# A minibinder for bacterial meso-butanediol dehydrogenase

The target was bacterial meso-butanediol dehydrogenase/(S,S)-butanediol dehydrogenase/diacetyl reductase.

Target sequence: MERFTGKTVIVTGSSSGIGEGIARRFSAEGANVVLNSRSRDDLAEVAADLDPERTFVVEADVSDRHACGGLVGATVDRFGGLDVLCNNAGIGAFGPFADAEEGKIDAVLGVNVKGTLLMSQAAYPHLKASKGCIVNTSSCSGTGGDYQMVIYTASKGAVTQITRSLALEWGPVGIRVNAVNPSLTRSEMTGDMLDNDAMIDAFMDRFAIKRIGEPADVAAAVAFLASDDAAFITGANLPVDGGITASNGQPDFRNVQ

Starting binder: SLEGMSLEELEAEAKRLLSQFAFAMQFGASDMTKEEIREDAAEFLRWNGFTGVTVEILDAFLAGDDEAKKPLLETIAKSL

Here is the predicted structure of the unmutated complex.
């Protein structure tokens, strides 16, 4: 399937995990793909497997307005336009909120919320010209609360609503804006610390599809939302979460002895 | 509270906390370097009573065998 031949896609936060999966999916479907993160070396590792004529690496911090303008400008200079913006860059925060430092609040909101807004602003004239689209990576934590993740859930709640408001404002000019809401998705960045079968079992109790998500699961949904098959879909926040948010939050009573 | 735990209990608690941290960070580490994640993990351990943990101590803890871990845990326990 080559749904994106001749299309140009920016994927922010694409040096690992979901972002890498999204970038690889668009490349496999024929796109020009711009990789972005704050780590040039990690981006080079991803780029090494991709077609060098259709891959471009830009190190940038999306929380900085000048960097966002530079990333979009370099994309347009390299490939002549922009068809899809994937706002995937994100910073996590975990721990008791009462102890959270203001610097962590600023960092998470700066990348997850401000970065989404700034990149969308920078991309607007080019997406308007192409009748392109935006796909944001929100989270199941953008529609429900989560334990010791107050800053993160606040940031993803904002991304969920940014998606809806931009869809309403930019639909009339031909720009669609949607989000994916993943749950637990495998990442190699934390794998050496993740060694807890009981925690995995607890998640399997809540997933309807009984496995951990993979970056490819999310990437497939992103590619669909960016495709012409989604031409009448805007303002959507699509769960890609194995069914974990389909329940009302009560435990499965059939497992109680 | 970490106070009164044996070295074996301190090691188990550190591993439990790191598992929680790693799990939570799978939701939102897409624009973080490996070093930044290590810094946040060390901070999370410090918030949970393992005062004095640095990235260097954490890396030694994750890389070491059981005997290599004991001097590091004893150093941390003294800070309690």
């Amino acid at each position: 399937m080559e749904r994106f031949t001749g299309k140009t896609v920016i994927v922010t936060g694409s040096s690992s995990g979901i972002g890498e999966g999204i970038a690889r999916r668009f490349s496999a479907e024929g796109a020009n793909v711009v990789l972005n993160s704050r780590s040039r070396d990690d981006l080079a590792e991803v780029a090494a497997d991709l077609d060098p004529e259709r891959t471009f690496v830009v190190e940038a911090d999306v929380s900085d307005r000048h960097a966002c303008g530079g990333l979009v400008g370099a994309t347009v200079d390299r490939f002549g336009g922009l068809d899809v913006l994937c706002n995937n860059a994100g910073i996590g925060a975990f721990g008791p909120f009462a102890d959270a430092e203001e610097g962590k609040i600023d960092a998470v909101l700066g990348v997850n919320v401000k970065g989404t807004l700034l990149m969308s602003q920078a991309a607007y004239p080019h997406l308007k010209a192409s009748k392109g689209c935006i796909v944001n990576t929100s989270s199941c934590s953008g529609t429900g609360g989560d334990y010791q993740m107050v800053i993160y859930t606040a940031s993803k709640g904002a991304v969920t609503q940014i998606t809806r408001s931009l869809a309403l404002e930019w639909g009339p000019v031909g720009i669609r804006v949607n989000a994916v809401n993943p749950s637990l998705t495998r990442s190699e960045m934390t794998g050496d610390m993740l060694d807890n079968d009981a925690m995995i079992d607890a998640f399997m109790d809540r997933f309807a599809i009984k496995r951990i998500g993979e970056p490819a699961d999310v990437a497939a949904a992103v590619a669909f939302l960016a495709s012409d098959d989604a031409a009448f879909i805007t303002g959507a926040n699509l769960p890609v979460d194995g069914g974990i948010t389909a329940s009302n939050g009560q435990p499965d009573f059939r497992n109680v002895q | 509270s970490l106070e009164g735990m044996s070295l074996e209990e301190l090691e188990a608690e550190a591993k439990r906390l790191l598992s929680q941290f790693a799990f939570a960070m799978q939701f939102g580490a897409s624009d973080m370097t490996k070093e930044e994640i290590r810094e946040d993990a060390a901070e999370f351990l410090r918030w949970n009573g393992f005062t004095g943990v640095t990235v260097e101590i954490l890396d030694a803890f994750l890389a070491g065998d059981d005997e290599a871990k004991k001097p590091l845990l004893e150093t941390i326990a003294k800070s309690l």

All structures and binding outcomes described here were computed, not measured.

## The first helix and the following loop

The binder replacements Phe23→Val, Gln26→Ser and Ala29→Gly together ranked far better than the start. In the first helix, the smaller Val23 kept Phe23's packing against target Met199 and Phe203 but gave up Leu184, Leu194 and Ile200. In the loop, Gln26 had rested on target Leu184, whereas Ser26 hydrogen-bonded to target Thr190 and, backbone to backbone, Thr185. Gly29 made only glancing contact. The new bonds may have anchored the loop, though no replacement was tested alone. This variant became the working design.

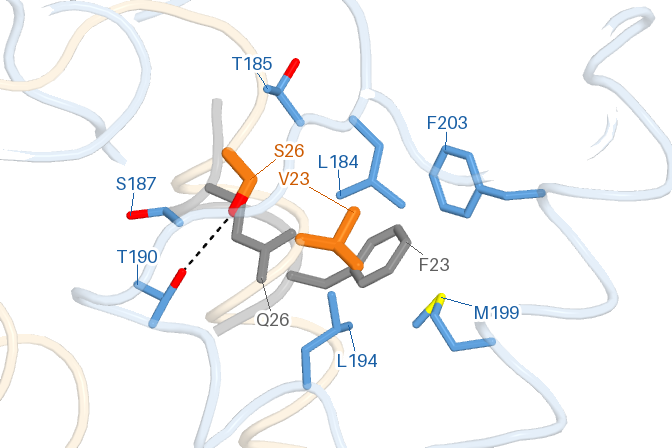
Phe23→Val and Gln26→Ser, with old side chains gray, new ones orange, and target residues including Thr185, Thr190 and Phe203 blue. Each close-up shows one of several predicted models, with close polar atoms joined by dashes; the text counts only contacts that most of the models share.

With Leu18→Glu, Phe27→Val and Lys34→Leu, predicted binding was greatly reduced. Leu18 had lain against target Met193, Lys34 against Met189, and Phe27 among Met149, Ser183, Leu184 and Phe203. The variant could not be placed reliably, so lost hydrophobic packing was only a plausible cause.

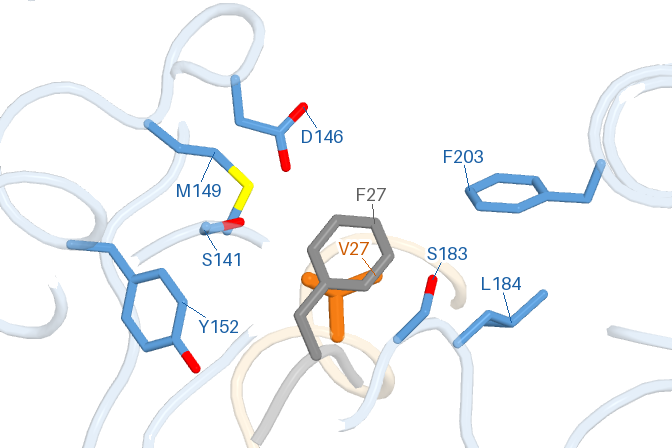
Phe27→Val among target Met149, Leu184 and Phe203.

Gly29→Pro, Asp31→Arg and Glu43→His ranked far worse. The loop's Asp31 had formed a salt bridge with target Arg38. Arg31 found target Asp61 but put a positive charge beside that arginine, and proline may have constrained the loop. Removing the second helix's Glu43 from beside like-charged target Glu101 evidently did not compensate.

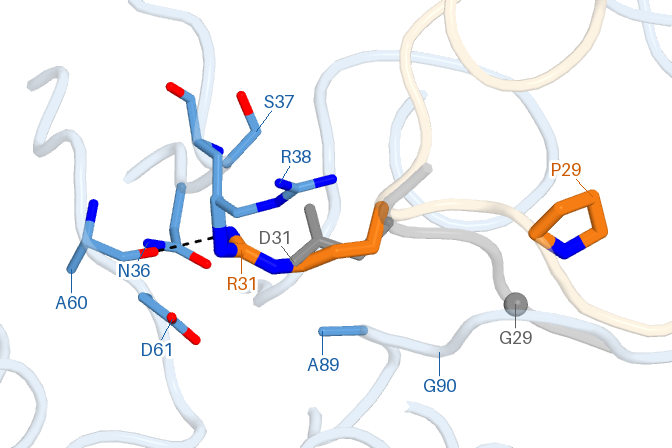
Asp31→Arg and Gly29→Pro near target Arg38, Asp61 and Gly90.

A variant carrying Met25→Leu, Ser26→Ala and Met32→Leu was expected to be a much weaker binder. At the first helix's end, Leu25 traded target Gly92, Ala93 and Phe94 for Thr190. Ala26 lost both of serine's hydrogen bonds, while Leu32 still met target Ile91, making the first two replacements the likelier causes.

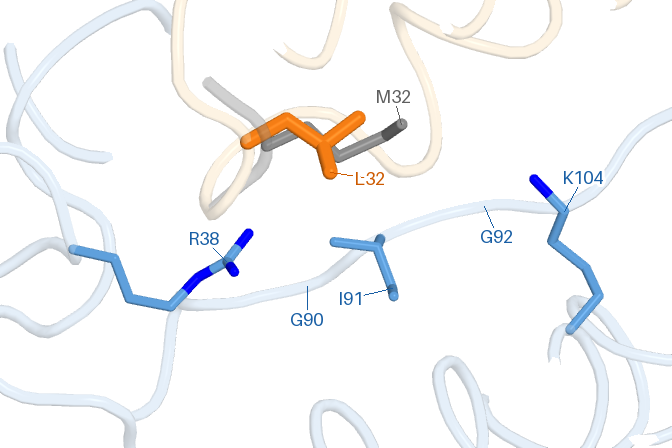
Met32→Leu beside target Gly90, Ile91 and Gly92.

## The second helix

Trp47→Phe was predicted to strengthen binding and entered the working design. Tryptophan had made no lasting target contact, and the smaller ring only grazed target Asp99. Elsewhere, binder Asp31 gained contact with target Ser37. These small differences did not clearly explain the gain.

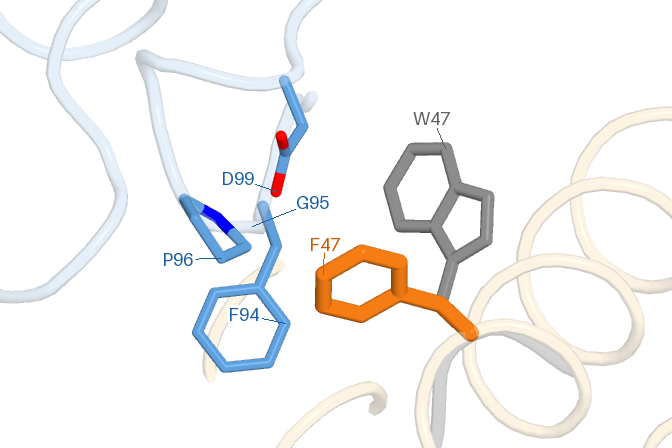
Trp47→Phe near target Pro96 and Asp99.

Ile37→Thr was expected to hurt. Isoleucine had packed against target Met189 and Thr190, which the shorter, more polar threonine scarcely reached. Binder Ser26 also lost its bond to Thr190, suggesting that Ile37 supported the loop as well.

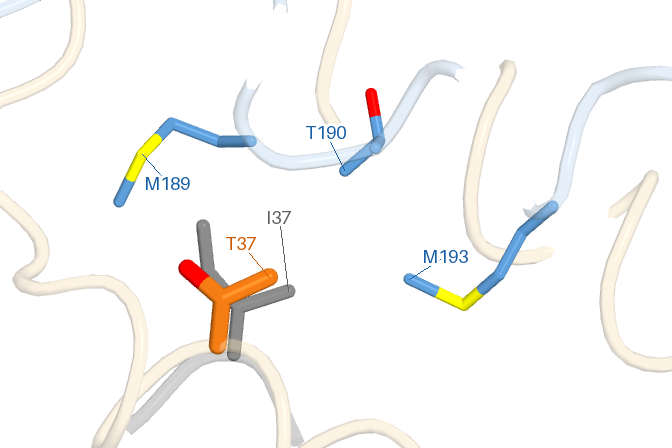
Ile37→Thr with target Met189, Thr190 and Met193.

## The helical faces and the loop between them

Lys15→Glu, Ala24→Met and Phe27→Met sharply reduced predicted binding. Position 15 was peripheral, and Met24 kept alanine's target partners, Phe94 and Met149. Met27, however, retained only target Leu184 from the ring's packing partners, and its backbone bond moved from target Ser139 to Tyr152. A flexible chain probably filled this pocket less well than a flat ring.

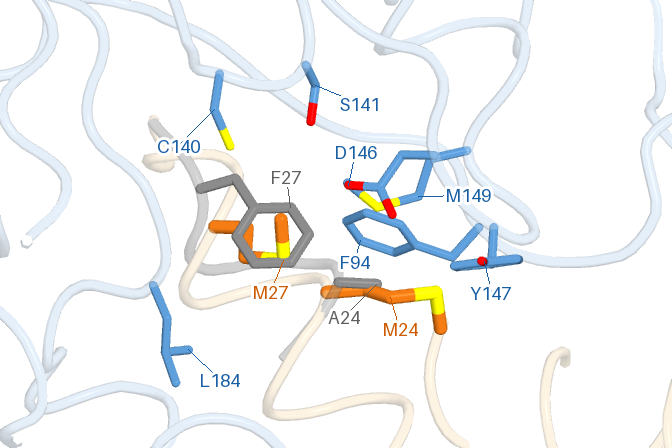
Phe27→Met and Ala24→Met among target Phe94, Cys140, Met149 and Leu184.

The combination of Ser19→Tyr, Ala22→Ser and Ser30→Phe ranked far worse. Ser19 had hydrogen-bonded to target Asn196, Ala22 had nestled against Met193 and Leu194, and Ser30 had skimmed Gly13, Asn88 and Gly90. No dependable bound model emerged. Crowding by the rings, or a hydroxyl on a nonpolar patch, might have been responsible.

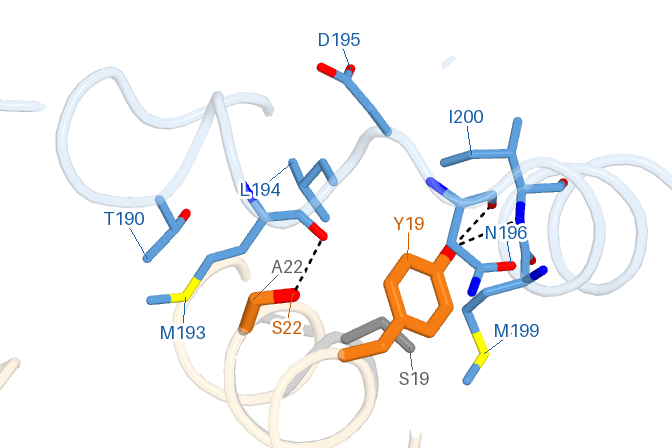
Ser19→Tyr and Ala22→Ser near target Met193, Leu194 and Asn196.

Val23→Pro, Ala41→Val and Phe47→Met were predicted to weaken binding greatly, leaving the binder's placement uncertain. Ala41 and Phe47 had hardly met the target, but Val23 had engaged its Met199 and Phe203. Proline lacks the backbone hydrogen that helices use for bonding and may have distorted this segment.

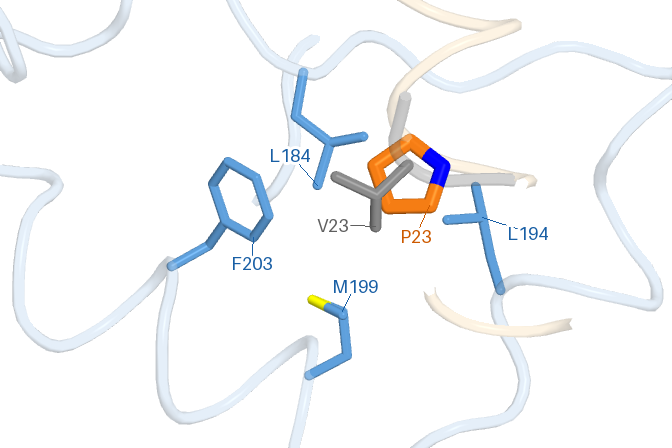
Val23→Pro with target Leu194, Met199 and Phe203.

After Arg38→Leu in the binder's second helix, predicted binding was essentially unchanged, and the working design kept arginine. The salt bridge to target Asp192 disappeared, but binder Lys34 formed one instead and bonded to the backbone of target Met189, possibly offsetting the loss.

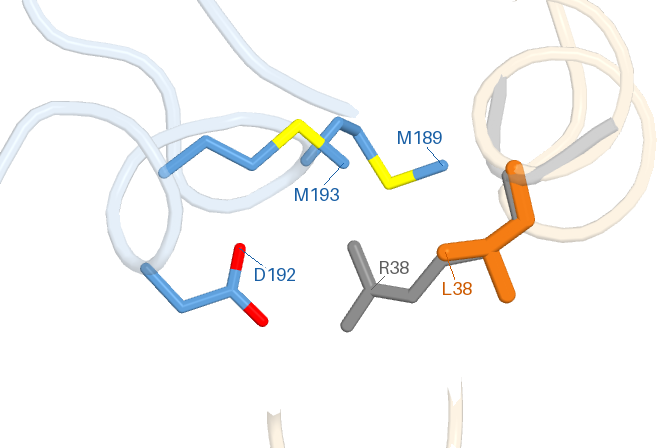
Binder Arg38→Leu near target Met189, Asp192 and Met193.

Ala24→Ile, Asp40→Asn and Leu62→Met gave a variant expected to be a weaker binder. The branched Ile24 lost target Met149, neutral Asn40 lost the salt bridge to target Lys104, and Met62, in the third helix, lost target Met193. Binder Gln20 and Phe21 also left target Phe94, perhaps displaced by the added bulk at 24.

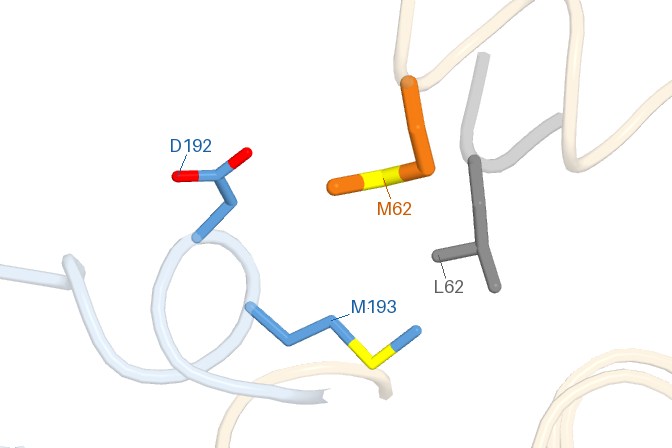
Leu62→Met beside target Asp192 and Met193.

Gln20→Glu, Met32→Leu and Phe44→Met ranked about level with the working design and were not kept. Glu20 retained target Phe94 and added Met199, Leu32 preserved contact with target Ile91, and Met44 largely withdrew from Phe94. Leucine seemed an adequate hydrophobic substitute at 32, although opposing effects could have cancelled.

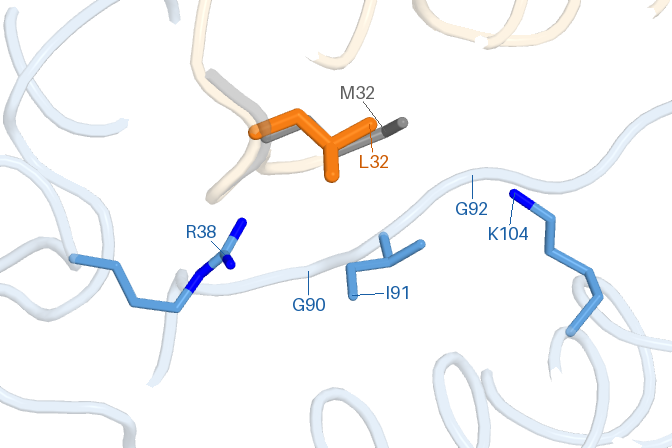
Met32→Leu with target Arg38, Ile91 and Lys104.

## The loop and its surroundings

Phe27→Trp alone reduced predicted binding. The larger ring kept target Met149, Ser183 and Leu184 and gained Tyr152, but lost Cys140 and Phe203. Its backbone bond switched from target Ser139 to Tyr152, and binder Ser26 lost both hydrogen bonds. Accommodating tryptophan apparently shifted the loop.

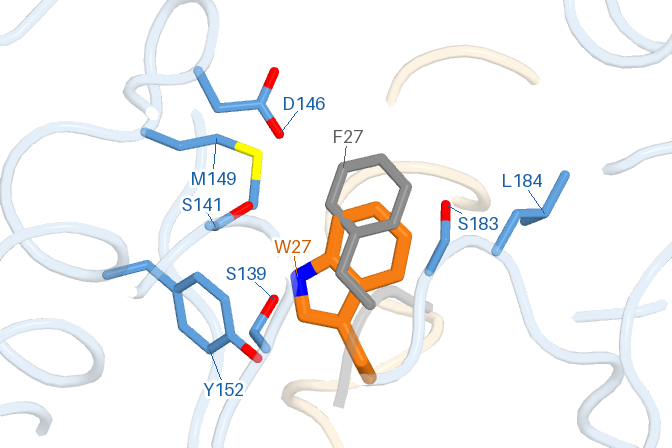
Phe27→Trp among target Ser139, Met149, Tyr152 and Leu184.

Together, Gln20→Asn, Ser30→Asn and Lys34→Leu were expected to hurt. Asn20 still met target Phe94, Leu34 still met target Met189, and Asn30 remained loosely engaged. Those contacts explained little, although binder Phe27 lost target Ser183 and Asp31 lost a hydrogen bond to the backbone of target Arg38.

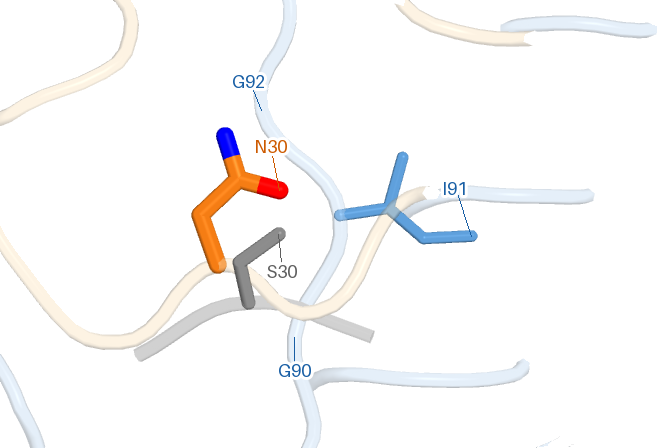
Ser30→Asn beside target Gly90, Ile91 and Gly92.

Ser30→Leu left predicted binding about the same and was not adopted. Like serine, leucine only brushed the target around Gly13, Asn88 and Gly90, suggesting that the hydroxyl contributed little in this design.

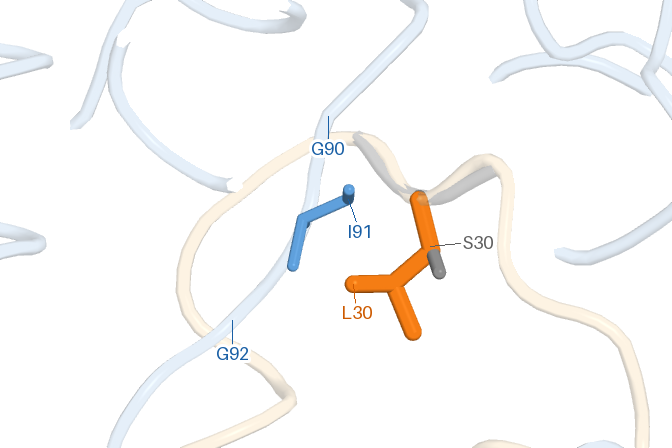
Ser30→Leu beside target Gly90, Ile91 and Gly92.

With Ala14→Leu, Ser30→Asn and Phe44→Ser, predicted binding improved, and all three joined the working design. The contacts did not explain why. Position 14 in the first helix stayed off the target, Asn30 touched it only lightly, and Ser44 in the second helix gave up most contact with target Phe94. Asn30 had also appeared in a worse-ranking variant, and no single replacement could be credited.

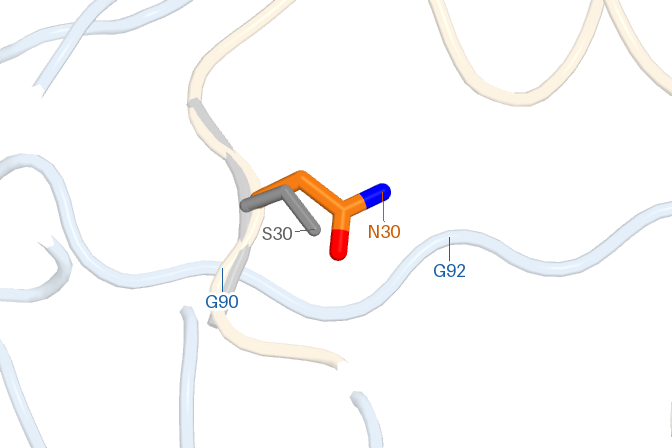
Ser30→Asn near target Gly90 and Gly92.

Lys34→Leu by itself made no appreciable difference to the ranking, so lysine stayed. Both side chains lay against target Met189, suggesting that this second-helix contact relied on hydrocarbon rather than charge. The earlier losses involving Leu34 therefore probably arose from its accompanying replacements.

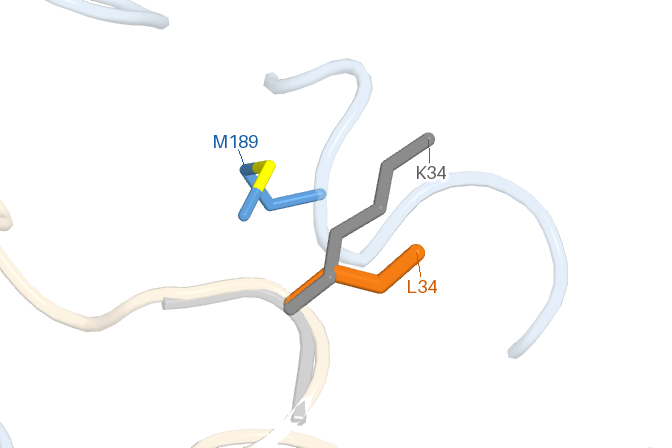
Lys34→Leu next to target Met189.

Thr33→Ser, Ala68→Gln and Pro71→Lys were expected neither to help nor to hurt, and were not carried forward. Loop position 33 stayed at the interface's fringe near target Met189, while positions 68 and 71, in the fourth helix, had no persistent target contact before or after.

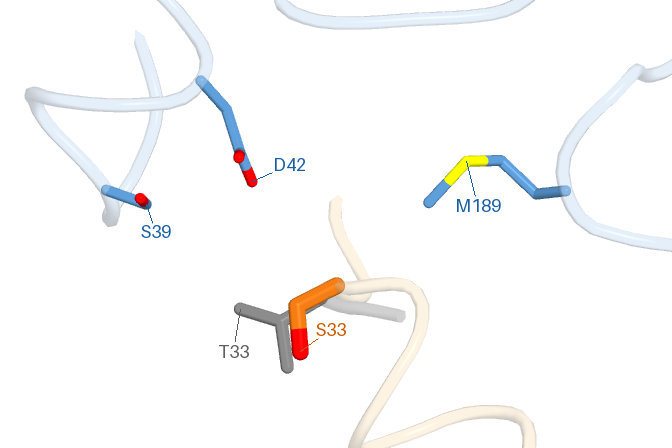
Thr33→Ser near target Ser39, Asp42 and Met189.

## The whole interface

The best design carried Ala14→Leu, Phe23→Val, Gln26→Ser, Ala29→Gly, Ser30→Asn, Phe44→Ser and Trp47→Phe. It ranked far better than the start, and its interface was modelled with confidence.

Final binder: SLEGMSLEELEAELKRLLSQFAVAMSFGGNDMTKEEIREDAAESLRFNGFTGVTVEILDAFLAGDDEAKKPLLETIAKSL

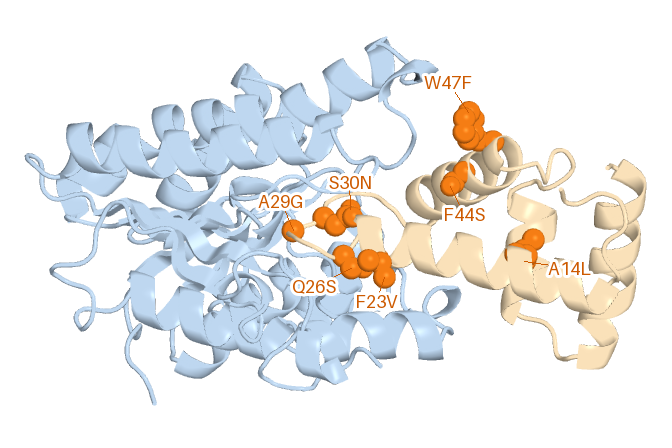
The final complex, with the target pale blue, the binder pale orange and side chains that differ from the start as orange spheres.

The predictions favored a closely fitted binder loop. Phenylalanine at 27, among target Cys140, Met149, Leu184 and Phe203, outranked tryptophan, and variants containing valine or methionine there fared poorly. The preferred loop also had a small hydrogen-bonding serine at 26 for target Thr185 and Thr190, glycine at 29, aspartate at 31 opposite target Arg38, and a hydrophobic residue at 32 against target Ile91.

On the binder's helices, they favored nonpolar contacts: Leu18, Phe21 and Ala22 on target Met193, compact Val23 on Met199 and Phe203, Ala24 on Phe94 and Met149, Met25 on Gly92 and Ala93, and Ile37 on Met189 and Thr190. Binder Ser19 and Asp40 supplied polar partners for target Asn196 and Lys104. Binder positions 30, 34 and 38 each tolerated leucine.

Single replacements argued most directly against a larger ring at 27 and a small polar residue at 37. Combined replacements also suggested avoiding proline at 23 or 29, positive charge at 31, added polarity at 18 or 22, and extra bulk at 19 or 24.